A site that mixes exposed backbone, histidines, nonpolar side chains and charges of both signs poses an awkward chemical problem: a binder has to displace water while compensating the polar groups it covers. Here that site lies on a bacterial 6-carboxy-5,6,7,8-tetrahydropterin synthase, and its partner is a 64-residue minibinder. Every complex is a computed model, and every binding outcome is a prediction drawn from it.

The target sequence is MKTRIIRKFSFDAAHQLFTMPEWHKCRRMHGHTYLCEVVCEGEVDPEVGFFLDYGDLKTKIDPIVQQLDHHYLNDIPGLQVPTAEMIAKWIYEKLKPELPSLAILRLWETPNNGVEYAPSASDA

The starting binder is QSLFEKMRETFLYADEKDIRLFFDVFKLELMKKLGMSEAEAERAVREVAAEALRERREREDLDF

Backbone model:
């Protein structure tokens, strides 16, 4: 039985988008409350009933949250252009070695605007 | 632009929702980039923010 499990976390962070025109308001420092969804996929043995412990999932996520929460994202290596897309990719890449079952990383920059990241076959 | 100039400009034009976030962000930036202790960084951010926000309120004097 194949399933996906999801854990949410949030963080507040500041960033600037220097790739925008100089008159654009996003070139000034501004903040978001991001909501992140970590989606892991795995096979469930019917005799066991689960494939991943939620506590272990939290333990792998917490160090990522600590690096992002209340930080200026532009200073983080790999996040010089800290769009929602690049942040989602960064989080995925940091988690994947610790979470082999990681399938999808979703990141919401606002309640209405979000991205979904998973590497394509050509990225793998 | 120096980090202190950036802090001043940031607080001067910040959305109100971001002010508390920016306080914590710049405290960490001062500690990381200038080697300040947490207490020193907090004091420096507080002083810059207070001056910038006071100037901002004077420009927005229609509220008083």
């Amino acid at each position: 039985m194949k399933t996906r499990i999801i854990r949410k976390f949030s963080f507040d962070a500041a960033h600037q988008l220097f790739t925008m025109p100089e008159w654009h308001k996003c070139r000034r420092m501004h903040g978001h409350t991001y909501l992140c969804e970590v989606v892991c996929e795995g096979e469930v043995d019917p005799e066991v009933g689960f494939f991943l412990d939620y506590g272990d999932l939290k333990t792998k996520i917490d160090p990522i949250v600590q690096q992002l929460d209340h930080h200026y994202l532009n200073d983080i290596p790999g996040l010089q252009v800290p769009t929602a897309e690049m942040i989602a990719k960064w989080i995925y890449e940091k988690l994947k070695p610790e979470l082999p079952s990681l399938a999808i990383l979703r990141l919401w920059e606002t309640p209405n605007n979000g991205v979904e990241y998973a590497p394509s076959a050509s990225d793998a | 632009q120096s980090l202190f100039e950036k802090m001043r400009e940031t607080f001067l034009y910040a959305d109100e929702k971001d002010i508390r976030l920016f306080f914590d962000v710049f405290k960490l930036e001062l500690m990381k980039k200038l080697g300040m202790s947490e207490a020193e960084a907090e004091r420096a951010v507080r002083e810059v923010a207070a001056e910038a926000l006071r100037e901002r309120r004077e420009r927005e004097d229609l509220d008083f």

The binder's first helix lies against target loop residues Gln16, Arg28, Met29 and Tyr72, and the loop after it meets a strand at Gly31. Its second helix covers target Asp12 to Ala14, Met29, His30 and His70 to Tyr72, and reaches Asp75. Each variant is compared with the parent sequence, the best design so far.

We begin with D24E in the second helix, lengthening an aspartate that rests against target His70. Predicted binding is essentially unchanged, and Asp24 stays. Glutamate meets the same histidine, and small gains and losses nearby seem to cancel.

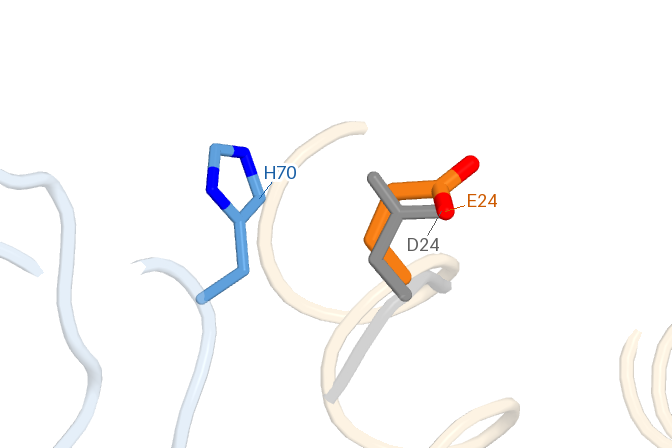
D24E beside target His70, with the old side chain in gray, the new one in orange and target residues in blue. Here and below, any dashes link polar atoms that lie close in one sampled model; the text follows the consensus of the predictions, so the two can differ.

Next door, V25L enlarges a valine nestled among target Ala14, His70, His71 and Tyr72. This is predicted to diminish binding, so valine is retained. Leucine trades Ala14 for Met29, while binder Lys6 loses its hydrogen bond to target Gln16 and binder Glu29 leaves Tyr72. Branching farther from the backbone may unsettle the neighbors.

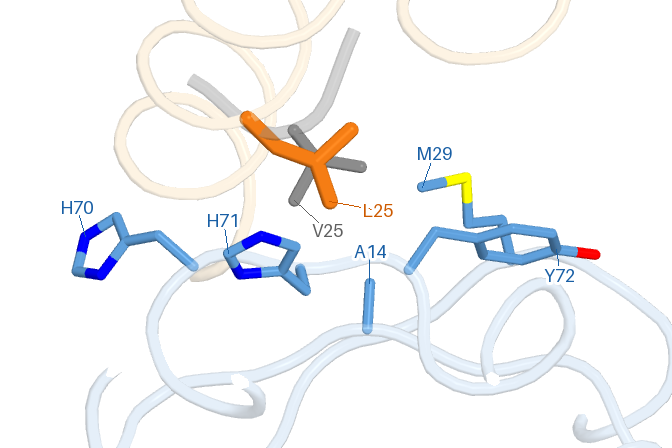
V25L among target Ala14, Met29, His70, His71 and Tyr72.

F22L, on the same helix, removes a ring that touches target Ala14, Met29 and His30. The prediction hardly moves, and the parent sequence stands. Leucine keeps only Met29, suggesting that the ring's additional reach contributes little.

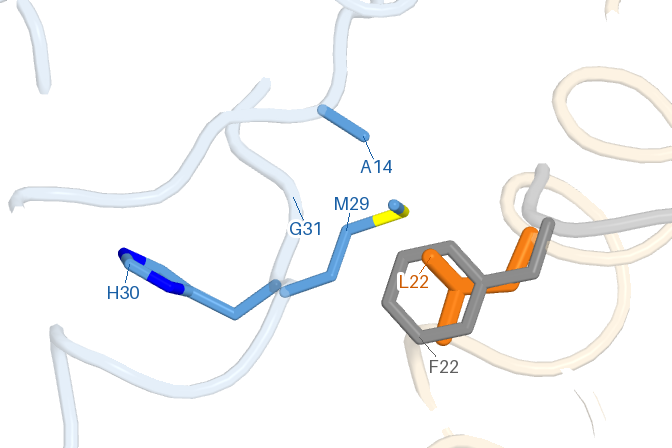
F22L with target Ala14, Met29, His30 and Gly31.

In the first helix, Y13L replaces a tyrosine lying against target Arg28. Modeled binding is about the same, so tyrosine remains. Leucine also meets the arginine, a contact that apparently needs no aromatic ring.

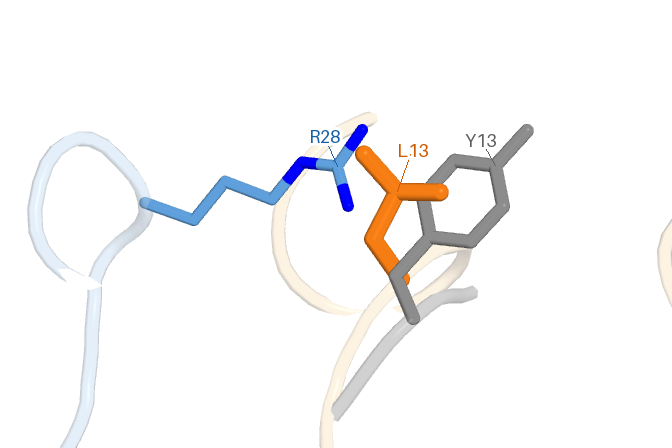
Y13L next to target Arg28.

L21V shortens a second-helix leucine spanning target Asp12, Ala13, Ala14 and His70. The mutation is predicted to diminish binding sharply and is dropped. Valine reaches only Asp12 and Ala13, and binder Val25 also loses Ala14. Leucine's length probably ties the target strand to the His70 loop, and a new hydrogen bond from binder Asp24 to His70 does not compensate.

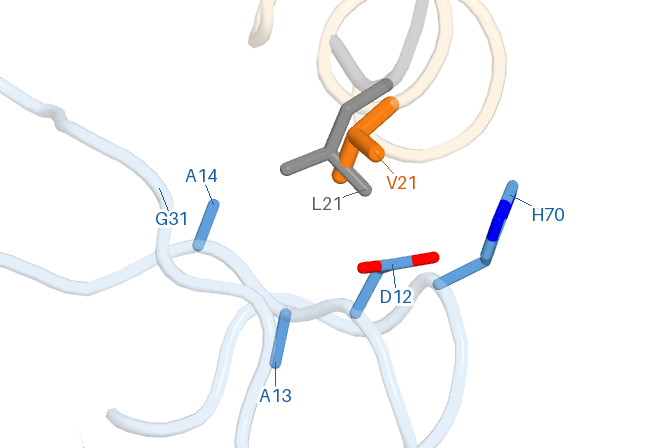
L21V with target Asp12, Ala13, Ala14, Gly31 and His70.

V25M returns to the valine between target Ala14 and the His70 to Tyr72 loop. Predicted binding holds level, and Val25 stays. Methionine keeps all the valine's partners and adds Met29, although binder Lys6 loses its hydrogen bonds and binder Phe26 its Met29 contact. A flexible, unbranched chain may fit where leucine struggles, so shape seems to matter more than size.

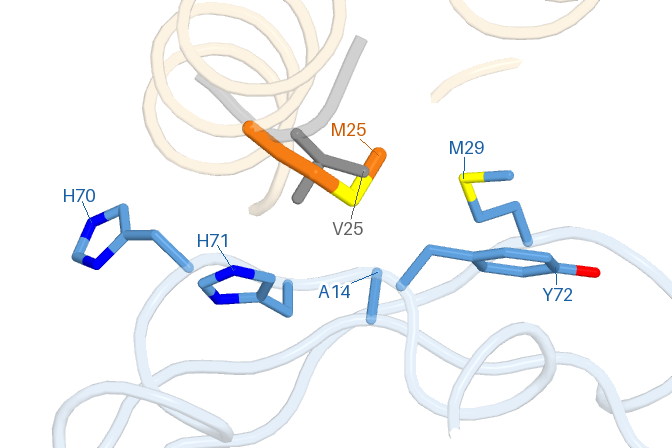
V25M among target Ala14, Met29, His70, His71 and Tyr72.

T10F puts a ring in place of a first-helix threonine that contacts target Met29. Binding is predicted to diminish, and the variant is set aside. Phenylalanine only grazes Met29, and binder Lys6 loses its hydrogen bonds to target Gln16 and Tyr72. The ring is probably too bulky for this space.

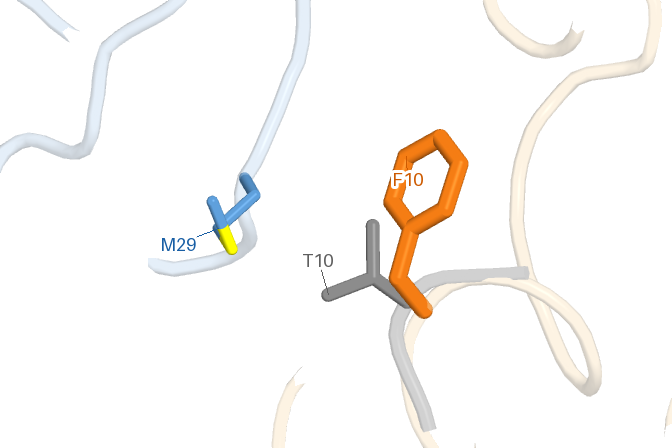
T10F beside target Met29.

One turn earlier, K6W replaces the lysine that hydrogen-bonds to target Gln16 and Tyr72. It is predicted to boost binding and joins the parent sequence. Tryptophan still bonds to Gln16 and now lies against Met29 and Tyr72. The indole likely suits this spot by combining a hydrogen-bond donor with a broad nonpolar face.

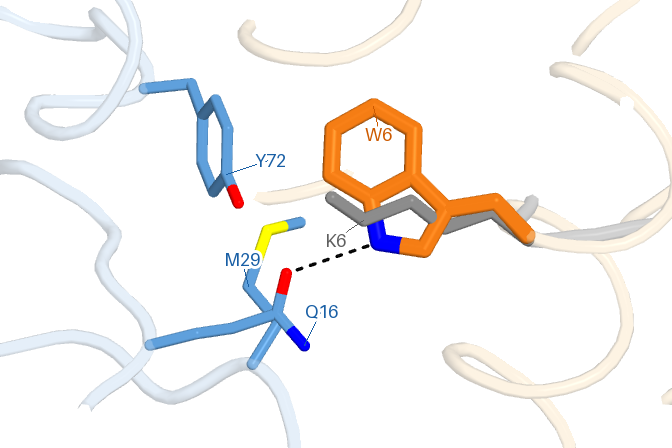
K6W with target Gln16, Met29 and Tyr72.

K32L changes a second-helix lysine that only brushes target His71. There is no appreciable change in predicted binding, and lysine is kept. Leucine finds no lasting partner, so its nonpolar surface presumably goes unused.

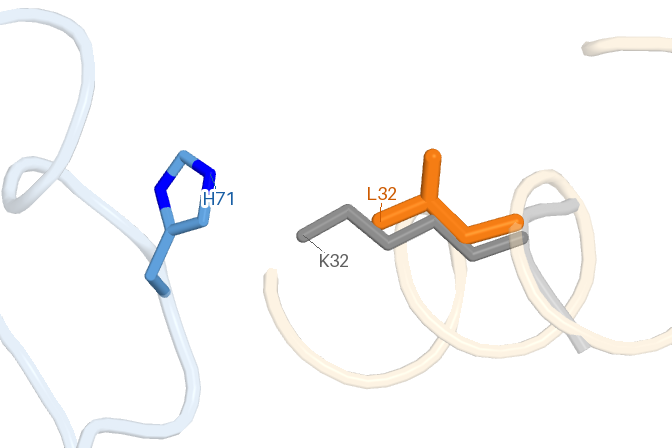
K32L near target His71.

In the binder's loop, D18Y replaces an aspartate that hydrogen-bonds to the backbone of target Gly31. The mutation is predicted to boost binding and is carried forward alongside Trp6. Tyrosine lies over target Gly31 and His32 and hydrogen-bonds to both the backbone and side chain of Thr33. Binder Lys17 gives up its bond to Gly31, while binder Phe22 gains contact with Gly31 and Glu9 with Arg28. Covering the strand with a ring anchored at its tip plausibly outweighs the lost bonds.

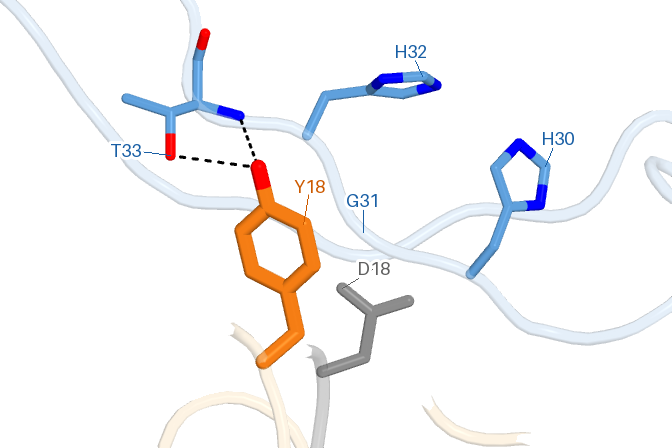
D18Y along target His30, Gly31, His32 and Thr33.

R8H alters a first-helix arginine with no persistent target contact. The model is indifferent, and Arg8 remains. Histidine likewise finds no partner, as expected of a position outside the interface.

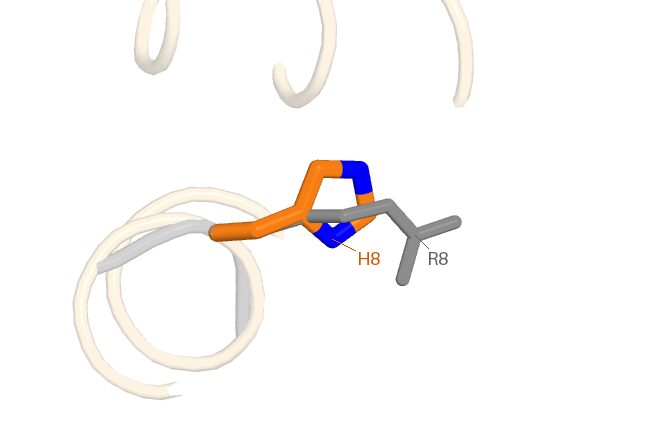
R8H, with no target residue close enough to draw.

A50E adds a charge to the third helix, at an alanine that does not engage the target. Predicted binding stays much as it was, as does the parent sequence. Glutamate also makes no stable contact and is probably too distant to matter.

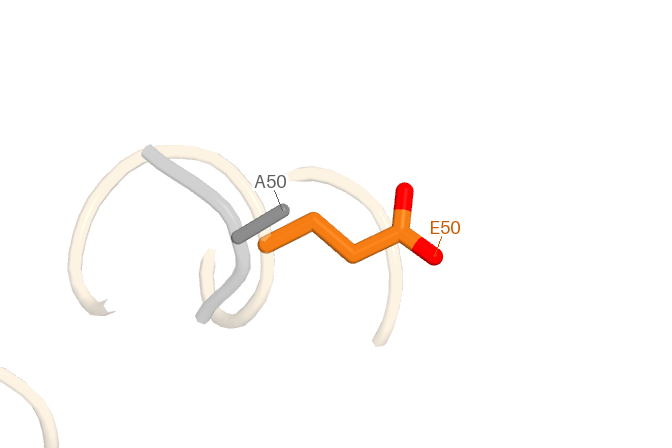
A50E, with no target residue near enough to appear.

W6F substitutes a smaller ring for the indole that bonds to target Gln16 and covers Met29 and Tyr72. This is predicted to diminish binding greatly, so tryptophan stays. Phenylalanine touches the same residues but cannot donate a side-chain hydrogen bond. Binder Tyr18 also loses its bond to the target Thr33 side chain, and binder Lys32 a salt bridge to target Asp75. The indole NH looks important, though ring size and these distant changes may contribute.

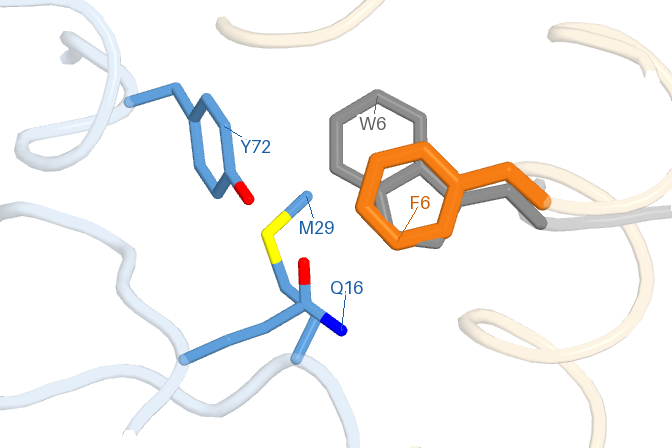
W6F with target Gln16, Met29 and Tyr72.

E9V replaces a first-helix glutamate resting on target Arg28. Predicted binding diminishes, and glutamate is retained. Valine scarcely reaches the arginine; the loss of length, negative charge or both could be responsible.

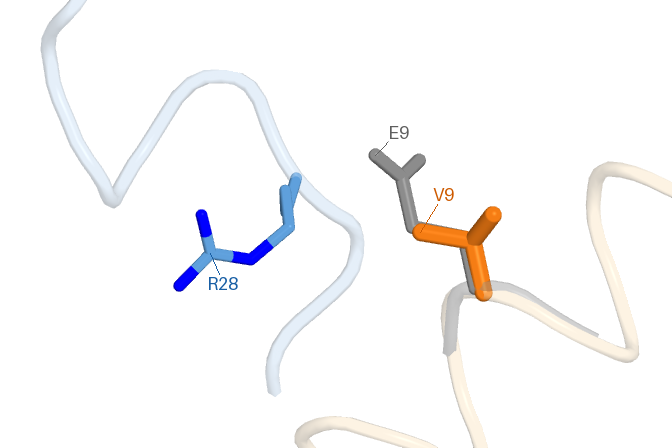
E9V beside target Arg28.

F26M exchanges a second-helix ring pressed against target Met29 for a flexible chain. Binding is predicted to diminish steeply, and the variant is discarded. The new methionine makes only glancing contact with Met29, and binder Leu21 loses target Ala14. The rigid ring may both seat Met29 and brace the surrounding packing.

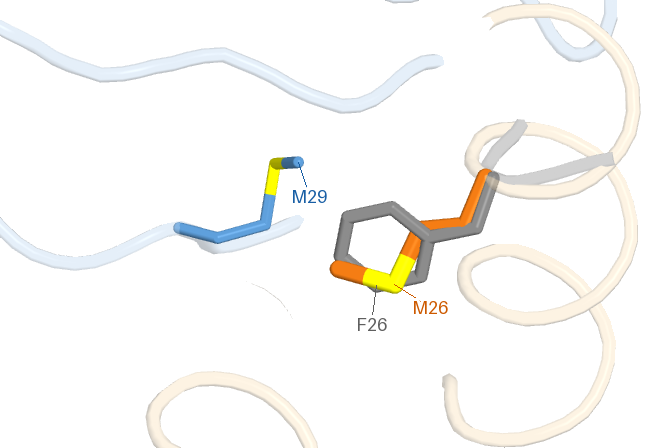
F26M next to target Met29.

Y13S trims the first-helix tyrosine on target Arg28 to a small polar residue. The predicted effect is negligible, and the parent sequence is unchanged. Serine has no lasting target contact, and binder Glu9 also parts from Arg28. The contacts do not explain why that loss is tolerated here when E9V is not.

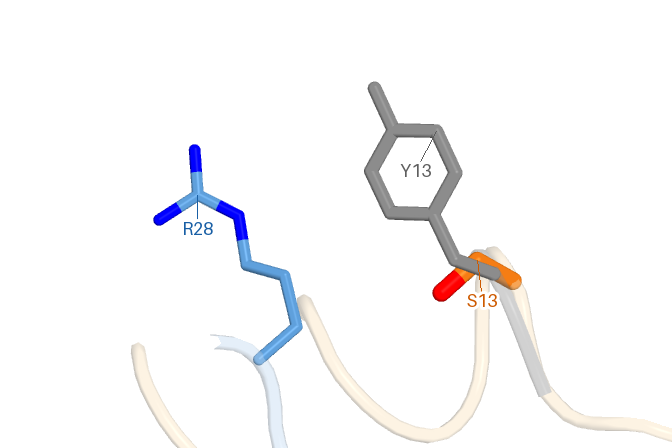
Y13S near target Arg28.

The best design overall carries K6W and D18Y. It is predicted to bind far better than the starting binder, and its interface is modeled with confidence.

Its sequence is QSLFEWMRETFLYADEKYIRLFFDVFKLELMKKLGMSEAEAERAVREVAAEALRERREREDLDF

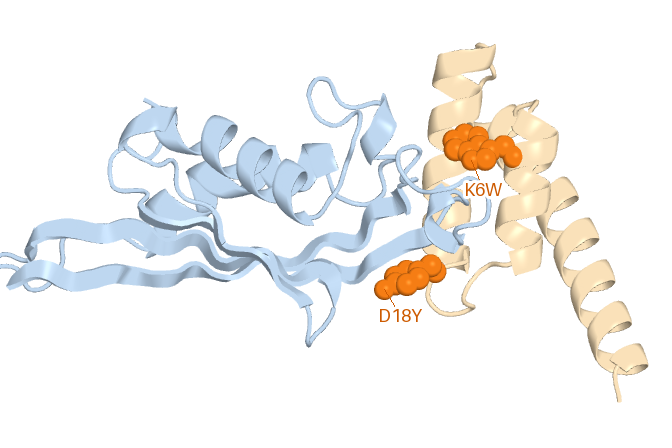
The final complex, with the target in pale blue, the binder in pale orange and the side chains from K6W and D18Y as orange spheres.

For this target, the predictions favor a nonpolar core flanked by aromatic side chains that can also hydrogen-bond. Binder Trp6 serves target Gln16, Met29 and Tyr72, while binder Tyr18 covers the strand from Gly31 to Thr33. Between them, the binder does best with leucine's reach at 21, phenylalanine at 26 and valine or methionine at 25, supported by compact threonine at 10 and glutamate at 9 facing target Arg28. Binder positions 8, 13, 22, 24, 32 and 50 tolerate the replacements tried without predicted gain. The models argue most strongly against shortening Leu21, exchanging Phe26 for a flexible chain or using a ring without a donor at 6, and they also disfavor a bulky ring at 10, leucine at 25 and valine at 9.